Client: The target is bacterial aminoacyl-tRNA hydrolase: MKMYILIRESVPLGFAMLGAAHASMACYLKFKDSPEVTAWLSGPFYKVVCKVGDAEFERAKETPDNVVLTESALGNMEIAIAFKPREEWPRAFKFFRLYR

The starting minibinder is: SDDDDEPFDFSGLDPKVLMELMAAFKDWAKENGLDLASNDPKVQKKLKKAFKKLIKSYKKNGKLSADDS

Co-folded model of the target and the binder:
């Protein structure tokens, strides 16, 4: 069971790292009463951090149980989106590039 | 070293611990005069290296430090 965190590729690396941390916490807080997050907390906190293009980012919003993070220092850009941990993912998630 | 090709590994970190690591990273960048919004490849490489070291140090020793020692 994994938490996916997608970071918009245009985000500078420093803000990308802050955004990943904030998105992880925001996602945890939003869904913390769910059985999925409860199960995720008993394990090794698996996270998958990906770099996505604008079209991939917008399409990813269609997957339910998510939180979008904005960054005011970047003109309120939507810099990251995190998803409630789950076992089954849309096929597109399998093909996202890992953030390196 | 060429650890630049390894993905960022945020697994094994409680979200609250990640927030603490993020705060330490921000403080480190401020003290070193590095702009988190920079698109300069040299600055980005320094930021990347520091953040990866911070994660590795925490996983190894429980310390929130970007330094090797």

Consultant: Every structure and binding effect described here is a computed prediction, not a measurement.

Client: Do Phe10Leu and Asp14Ser make the binder bind better?

Consultant: Yes, predicted binding goes up, and the pair enters the baseline. In the binder's loop, Leu10 gives up target Met17 but stays against target Ala20, Lys47 and Val49. Ser14 only grazes target Phe45, whose backbone gains a hydrogen bond with binder Gly12. Either mutation could be responsible.

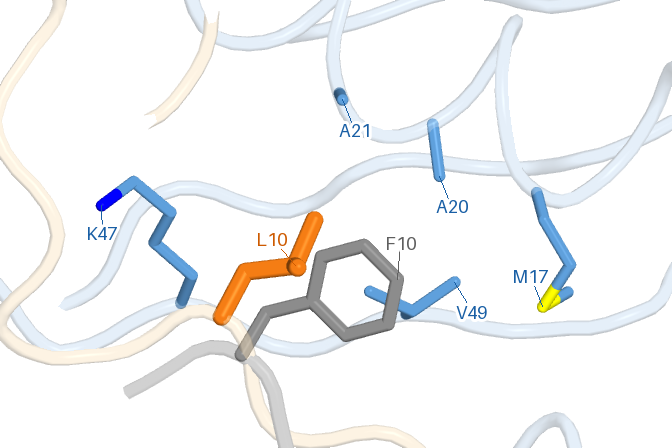
Phe10Leu near target Met17, Ala20, Lys47 and Val49, with the old side chain gray, the new one orange and target residues blue. Only one of the repeated predictions is pictured each time, with dashes for its possible hydrogen bonds; some don't hold up in repeat predictions, and the text doesn't count them.

Client: Do Leu10Arg and Leu13Asp weaken binding?

Consultant: Yes, sharply in the model, so the baseline stands. Asp13 forms a salt bridge with target Lys47, but Arg10 abandons target Ala20 and Val49, and binder Phe8 loses its backbone bond to target Tyr99. That greasy patch probably suits a charge poorly.

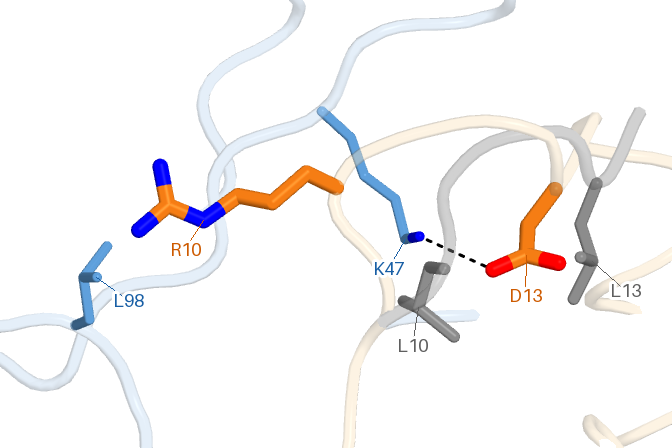
Leu10Arg and Leu13Asp near target Lys47 and Leu98, with the old binder laid onto the new pose.

Client: Do Ser11Asp and Leu47Arg compromise recognition of the target?

Consultant: Yes, predicted recognition suffers badly, and neither is kept. Asp11 retains serine's contacts with target Tyr46 and Lys47, while Arg47, in the second helix, hardly reaches the target. Binder Gly12 and Leu36 lose backbone bonds, so the cost may be indirect.

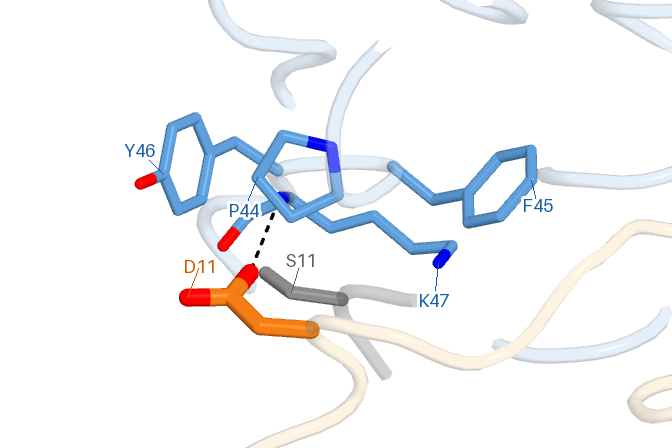
Ser11Asp beside target Pro44, Phe45, Tyr46 and Lys47.

Client: What are Phe8Ser and Leu10Met likely to do to binding?

Consultant: Likely little, so the baseline stays. Ser8 leaves target Met17 and Tyr99 for a backbone bond with target Lys47, and Met10 trades target Val49 for Ala21. Gains and losses may cancel.

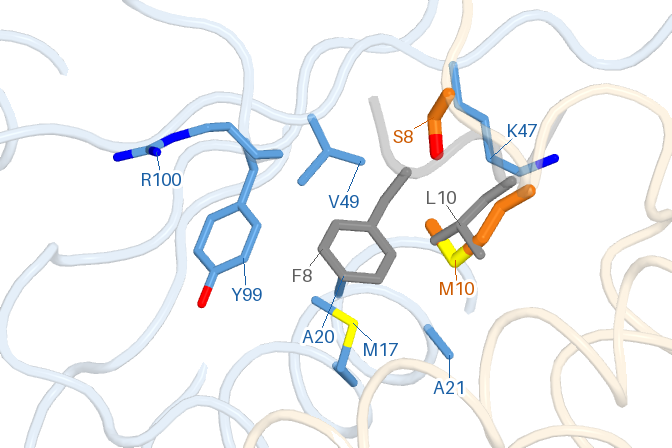
Leu10Met and Phe8Ser near target Met17, Ala21, Lys47, Val49 and Tyr99.

Client: Assume Ser14Val and Leu36Phe are introduced. Is binding predicted to drop?

Consultant: No, it's predicted to stay level, and neither is adopted. Val14 leans more firmly on target Phe45. Phe36 spreads onto target Phe15 and Leu18 but loses leucine's backbone bond to target Gly14, perhaps offsetting the added nonpolar contact.

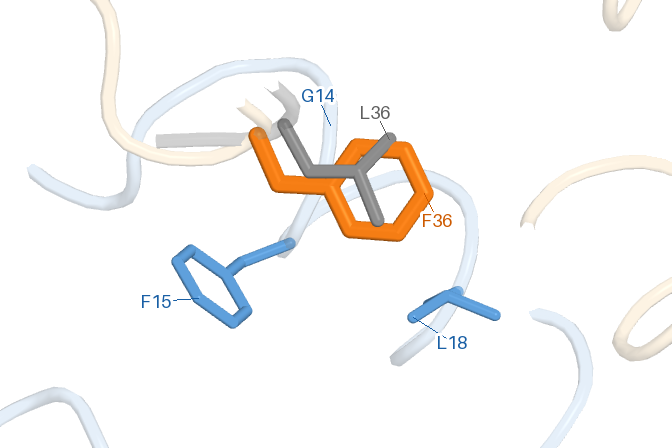
Leu36Phe beside target Gly14, Phe15 and Leu18.

Client: Are Asn39Gln and Gln44Glu likely to strengthen binding?

Consultant: Yes, likely, and both join the baseline. The longer Gln39 rests against target Pro12, which asparagine only brushed. Glu44, in the second helix, stays against target Leu13 and adds a hydrogen bond to its backbone. Both may help secure this target loop.

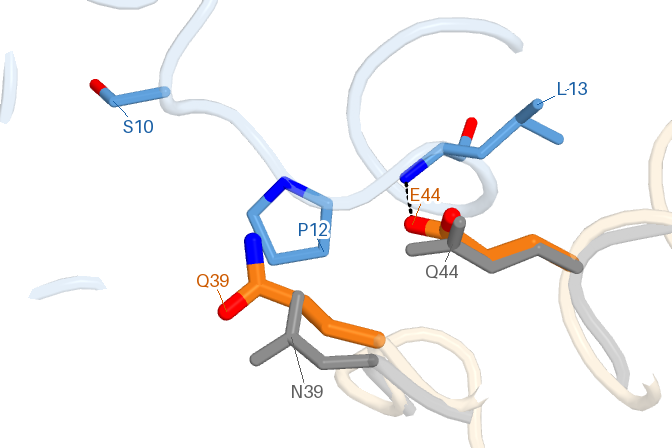
Gln44Glu and Asn39Gln near target Ser10, Pro12 and Leu13.

Client: Do Leu18Phe and Glu44Trp improve binding?

Consultant: No, predicted binding is worse, so both are dropped. Phe18, in the first helix, swaps target Met25 for Ala20, possibly crowding binder Leu10, which loses that contact. Trp44 reaches target Pro12 but forfeits the hydrogen bond to target Leu13.

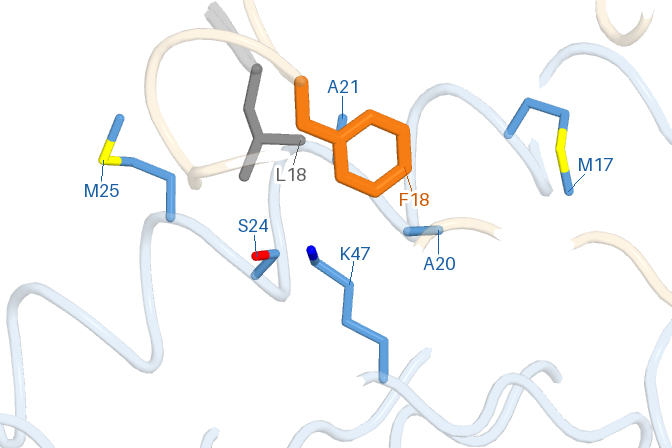
Leu18Phe near target Ala20, Ala21, Ser24 and Met25.

Client: Do Phe8Leu and Leu18Asp weaken binding?

Consultant: No, they're predicted to strengthen it, and both carry forward. Leu8 keeps target Met17 and the backbone bond to target Tyr99, and adds target Val49. Asp18 exchanges nonpolar contacts for a hydrogen bond to target Ser24 and a salt bridge with target Lys47, apparently satisfying polar groups that leucine cannot.

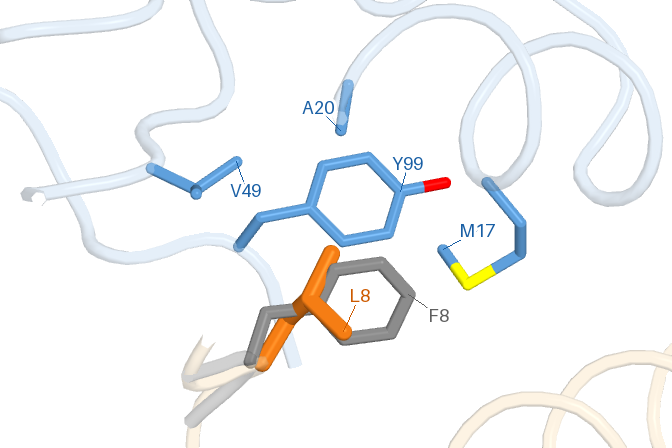
Phe8Leu among target Met17, Ala20, Val49 and Tyr99.

Client: Do Ser11Gln and Phe51Met compromise recognition?

Consultant: Yes, severely in the prediction, leaving the baseline unchanged. Gln11 loses target Tyr46 and the hydrogen bond to target Lys47's backbone, which may need a short side chain. Met51, in the second helix, still meets target Met17, though without phenylalanine's rigid ring.

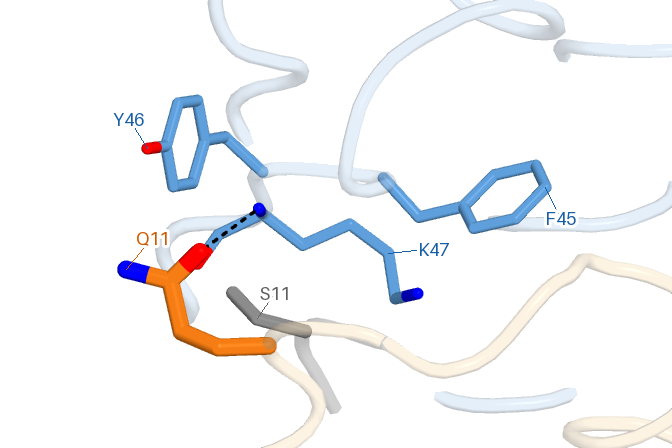
Ser11Gln beside target Phe45, Tyr46 and Lys47.

Client: What should Asp18Asn and Phe51Trp do?

Consultant: Likely diminish binding, so neither stays. Neutral Asn18 keeps the hydrogen bond to target Ser24 but loses the salt bridge with target Lys47. Trp51 extends beyond target Met17 to Leu18 and Ala21. The missing charge is a plausible cause, but so is the added bulk.

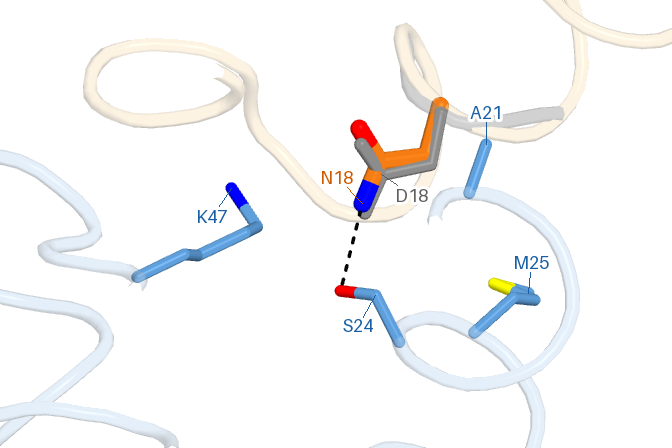
Asp18Asn near target Ala21, Ser24, Met25 and Lys47.

Client: With Lys48Arg and Phe51Leu, is binding predicted to drop?

Consultant: Yes, steeply, and the baseline holds. Arg48 still hydrogen-bonds to target Arg100's backbone but no longer lies against that residue. Leu51 touches target Met17, as phenylalanine does. These modest local changes don't readily explain so large a drop.

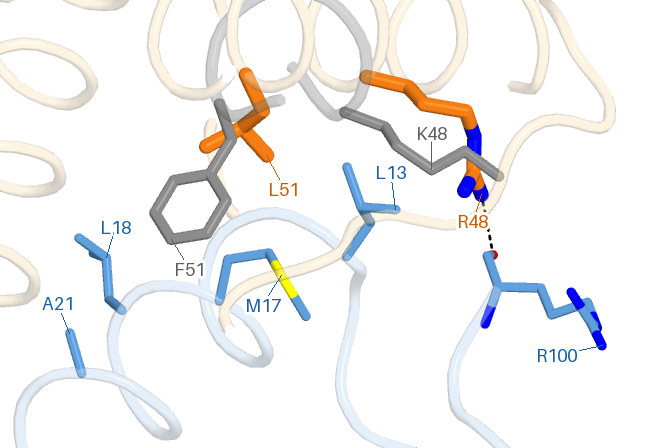
Lys48Arg and Phe51Leu near target Leu13, Met17 and Arg100.

Client: Are Leu13Trp and Gln39Val likely to strengthen binding?

Consultant: No, they're probably neutral and aren't retained. Binder position 13 bonds to target Lys47 through its backbone, which tryptophan supplies equally well. Val39 preserves the contact with target Pro12.

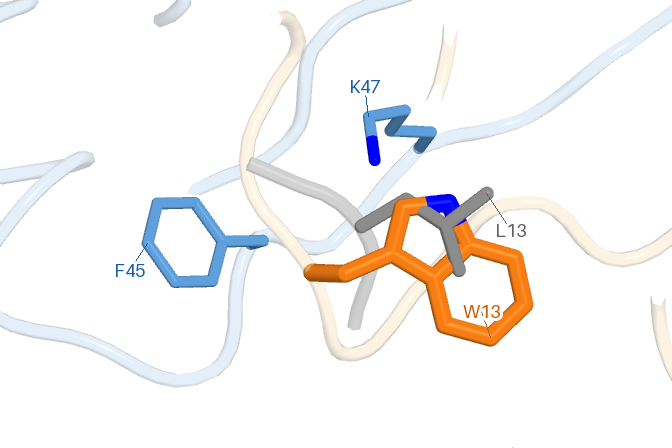
Leu13Trp near target Phe45 and Lys47.

Client: Do Leu10Val and Lys48Leu make it bind better?

Consultant: No, predicted binding stays about the same, as does the baseline. The shorter Val10 loses target Ala20 and Val49 but keeps its backbone bond to target Lys47. Leu48 holds target Leu13 and releases target Arg100. Those lost contacts seem dispensable here.

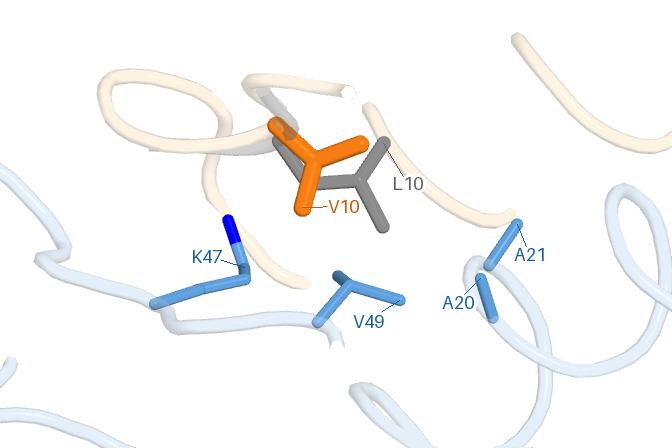
Leu10Val near target Ala20, Ala21, Lys47 and Val49.

Client: Do Leu8Ser and Gly12Lys weaken binding?

Consultant: Yes, greatly in the model, so both are discarded. Ser8 hydrogen-bonds to target Lys47's backbone but leaves target Met17 and Tyr99, while Lys12 loses the backbone bond to target Phe45. Serine at position 8 is tolerated in an earlier pairing, so losing glycine's flexibility may matter, although the background differs.

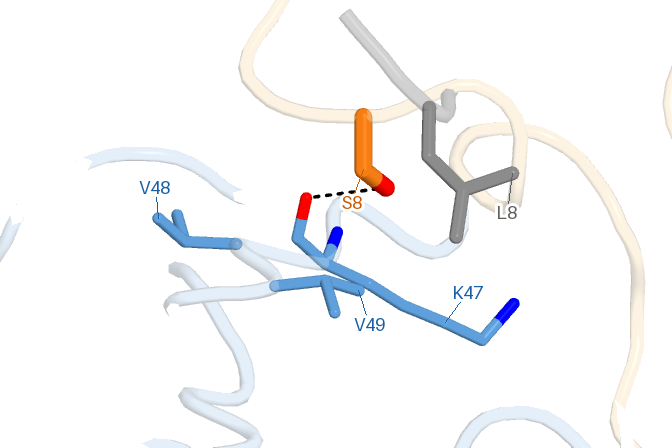
Leu8Ser near target Lys47, Val48 and Val49, with the old binder laid onto the new pose.

Client: Do Leu8Trp and Phe51Met compromise recognition?

Consultant: Yes, predicted recognition falls heavily, and neither is kept. Trp8 adds target Ala20 but loses the backbone bond to target Tyr99, and binder Leu10 comes off target Val49, suggesting crowding. Met51 still touches target Met17, but it features in another large drop and may share the blame.

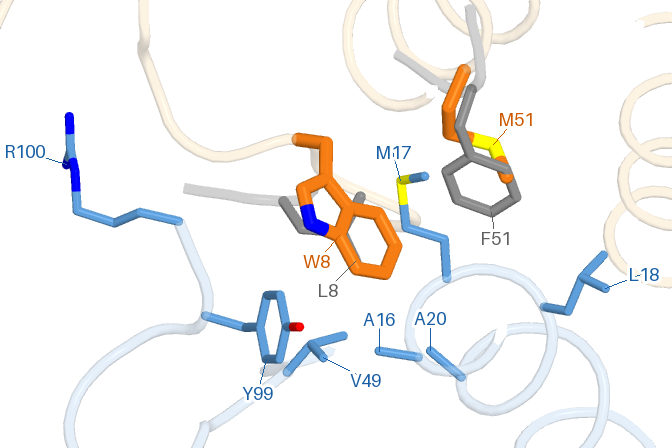
Leu8Trp and Phe51Met around target Met17, Ala20, Val49 and Tyr99.

Client: What are Leu13Val and Asp18Trp likely to do?

Consultant: Likely diminish binding a great deal, so the baseline remains. Val13 keeps the backbone bond to target Lys47. Trp18 covers target Ala21, Ser24, Met25 and Lys47 but sacrifices aspartate's hydrogen bond and salt bridge. Covering more surface probably cannot replace that polar match.

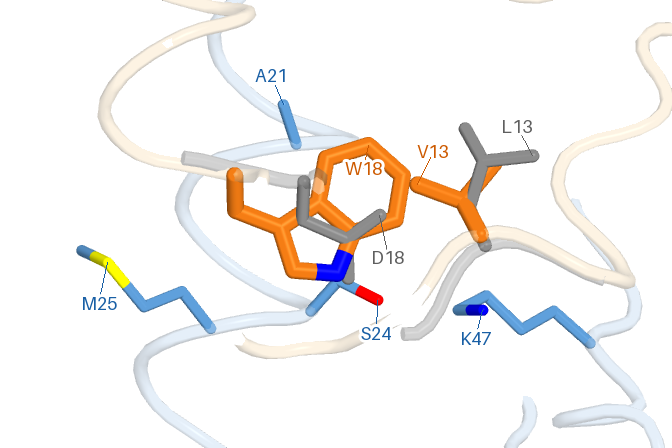
Asp18Trp and Leu13Val near target Ala21, Ser24, Met25 and Lys47.

Client: Assume Pro7Arg and Pro15Glu are introduced. Does predicted binding drop?

Consultant: No, it stays level, and they aren't adopted. Arg7 leaves target Arg100 and hydrogen-bonds to target Lys47's backbone. Glu15, in the first helix, keeps target Tyr28 and gains Met25 while losing Trp40, Leu41 and Phe45. The changes may balance out.

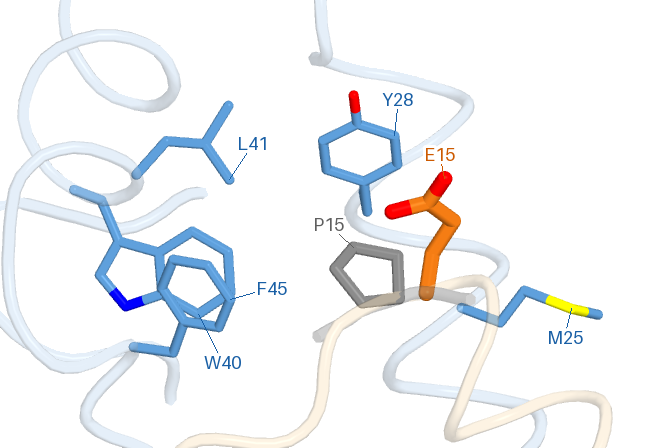
Pro15Glu near target Met25, Tyr28, Trp40, Leu41 and Phe45.

Client: Which design comes out best overall?

Consultant: The baseline from round eight, carrying Phe8Leu, Phe10Leu, Asp14Ser, Leu18Asp, Asn39Gln and Gln44Glu. It has a confidently modelled interface and is predicted to bind far better than the start: SDDDDEPLDLSGLSPKVDMELMAAFKDWAKENGLDLASQDPKVEKKLKKAFKKLIKSYKKNGKLSADDS

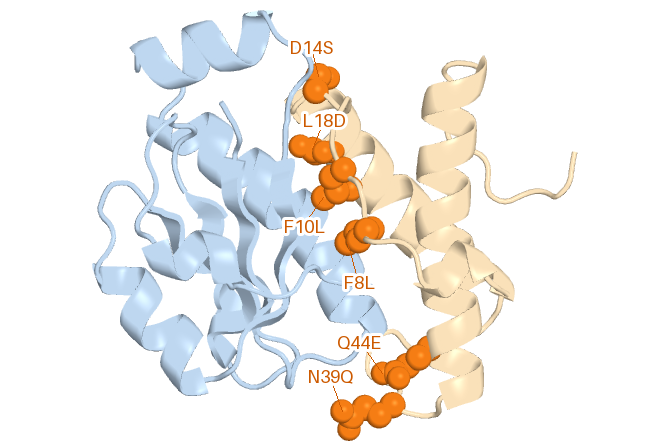
The final complex, with the target pale blue, the binder pale orange and side chains that differ from the start as orange spheres.

Client: So what does this target want from a binder?

Consultant: Mutations come in pairs, so individual preferences are inferences. The predictions favor a binder loop whose backbone bonds to target Pro44, Phe45, Lys47 and Tyr99, with small Ser11 and Gly12 left intact. They favor medium nonpolar side chains at binder positions 8 and 10, against target Met17, Ala20 and Val49. On the helices, they favor Asp18 facing target Ser24 and Lys47, Glu44 at target Leu13's backbone, and Phe51 against target Met17.

Binder positions 7, 14, 15, 36 and 39 look more forgiving. The predictions argue against arginine at 10, tryptophan at 8, aromatics at 18 or 44, and replacing Phe51, since every pairing that does so fares worse.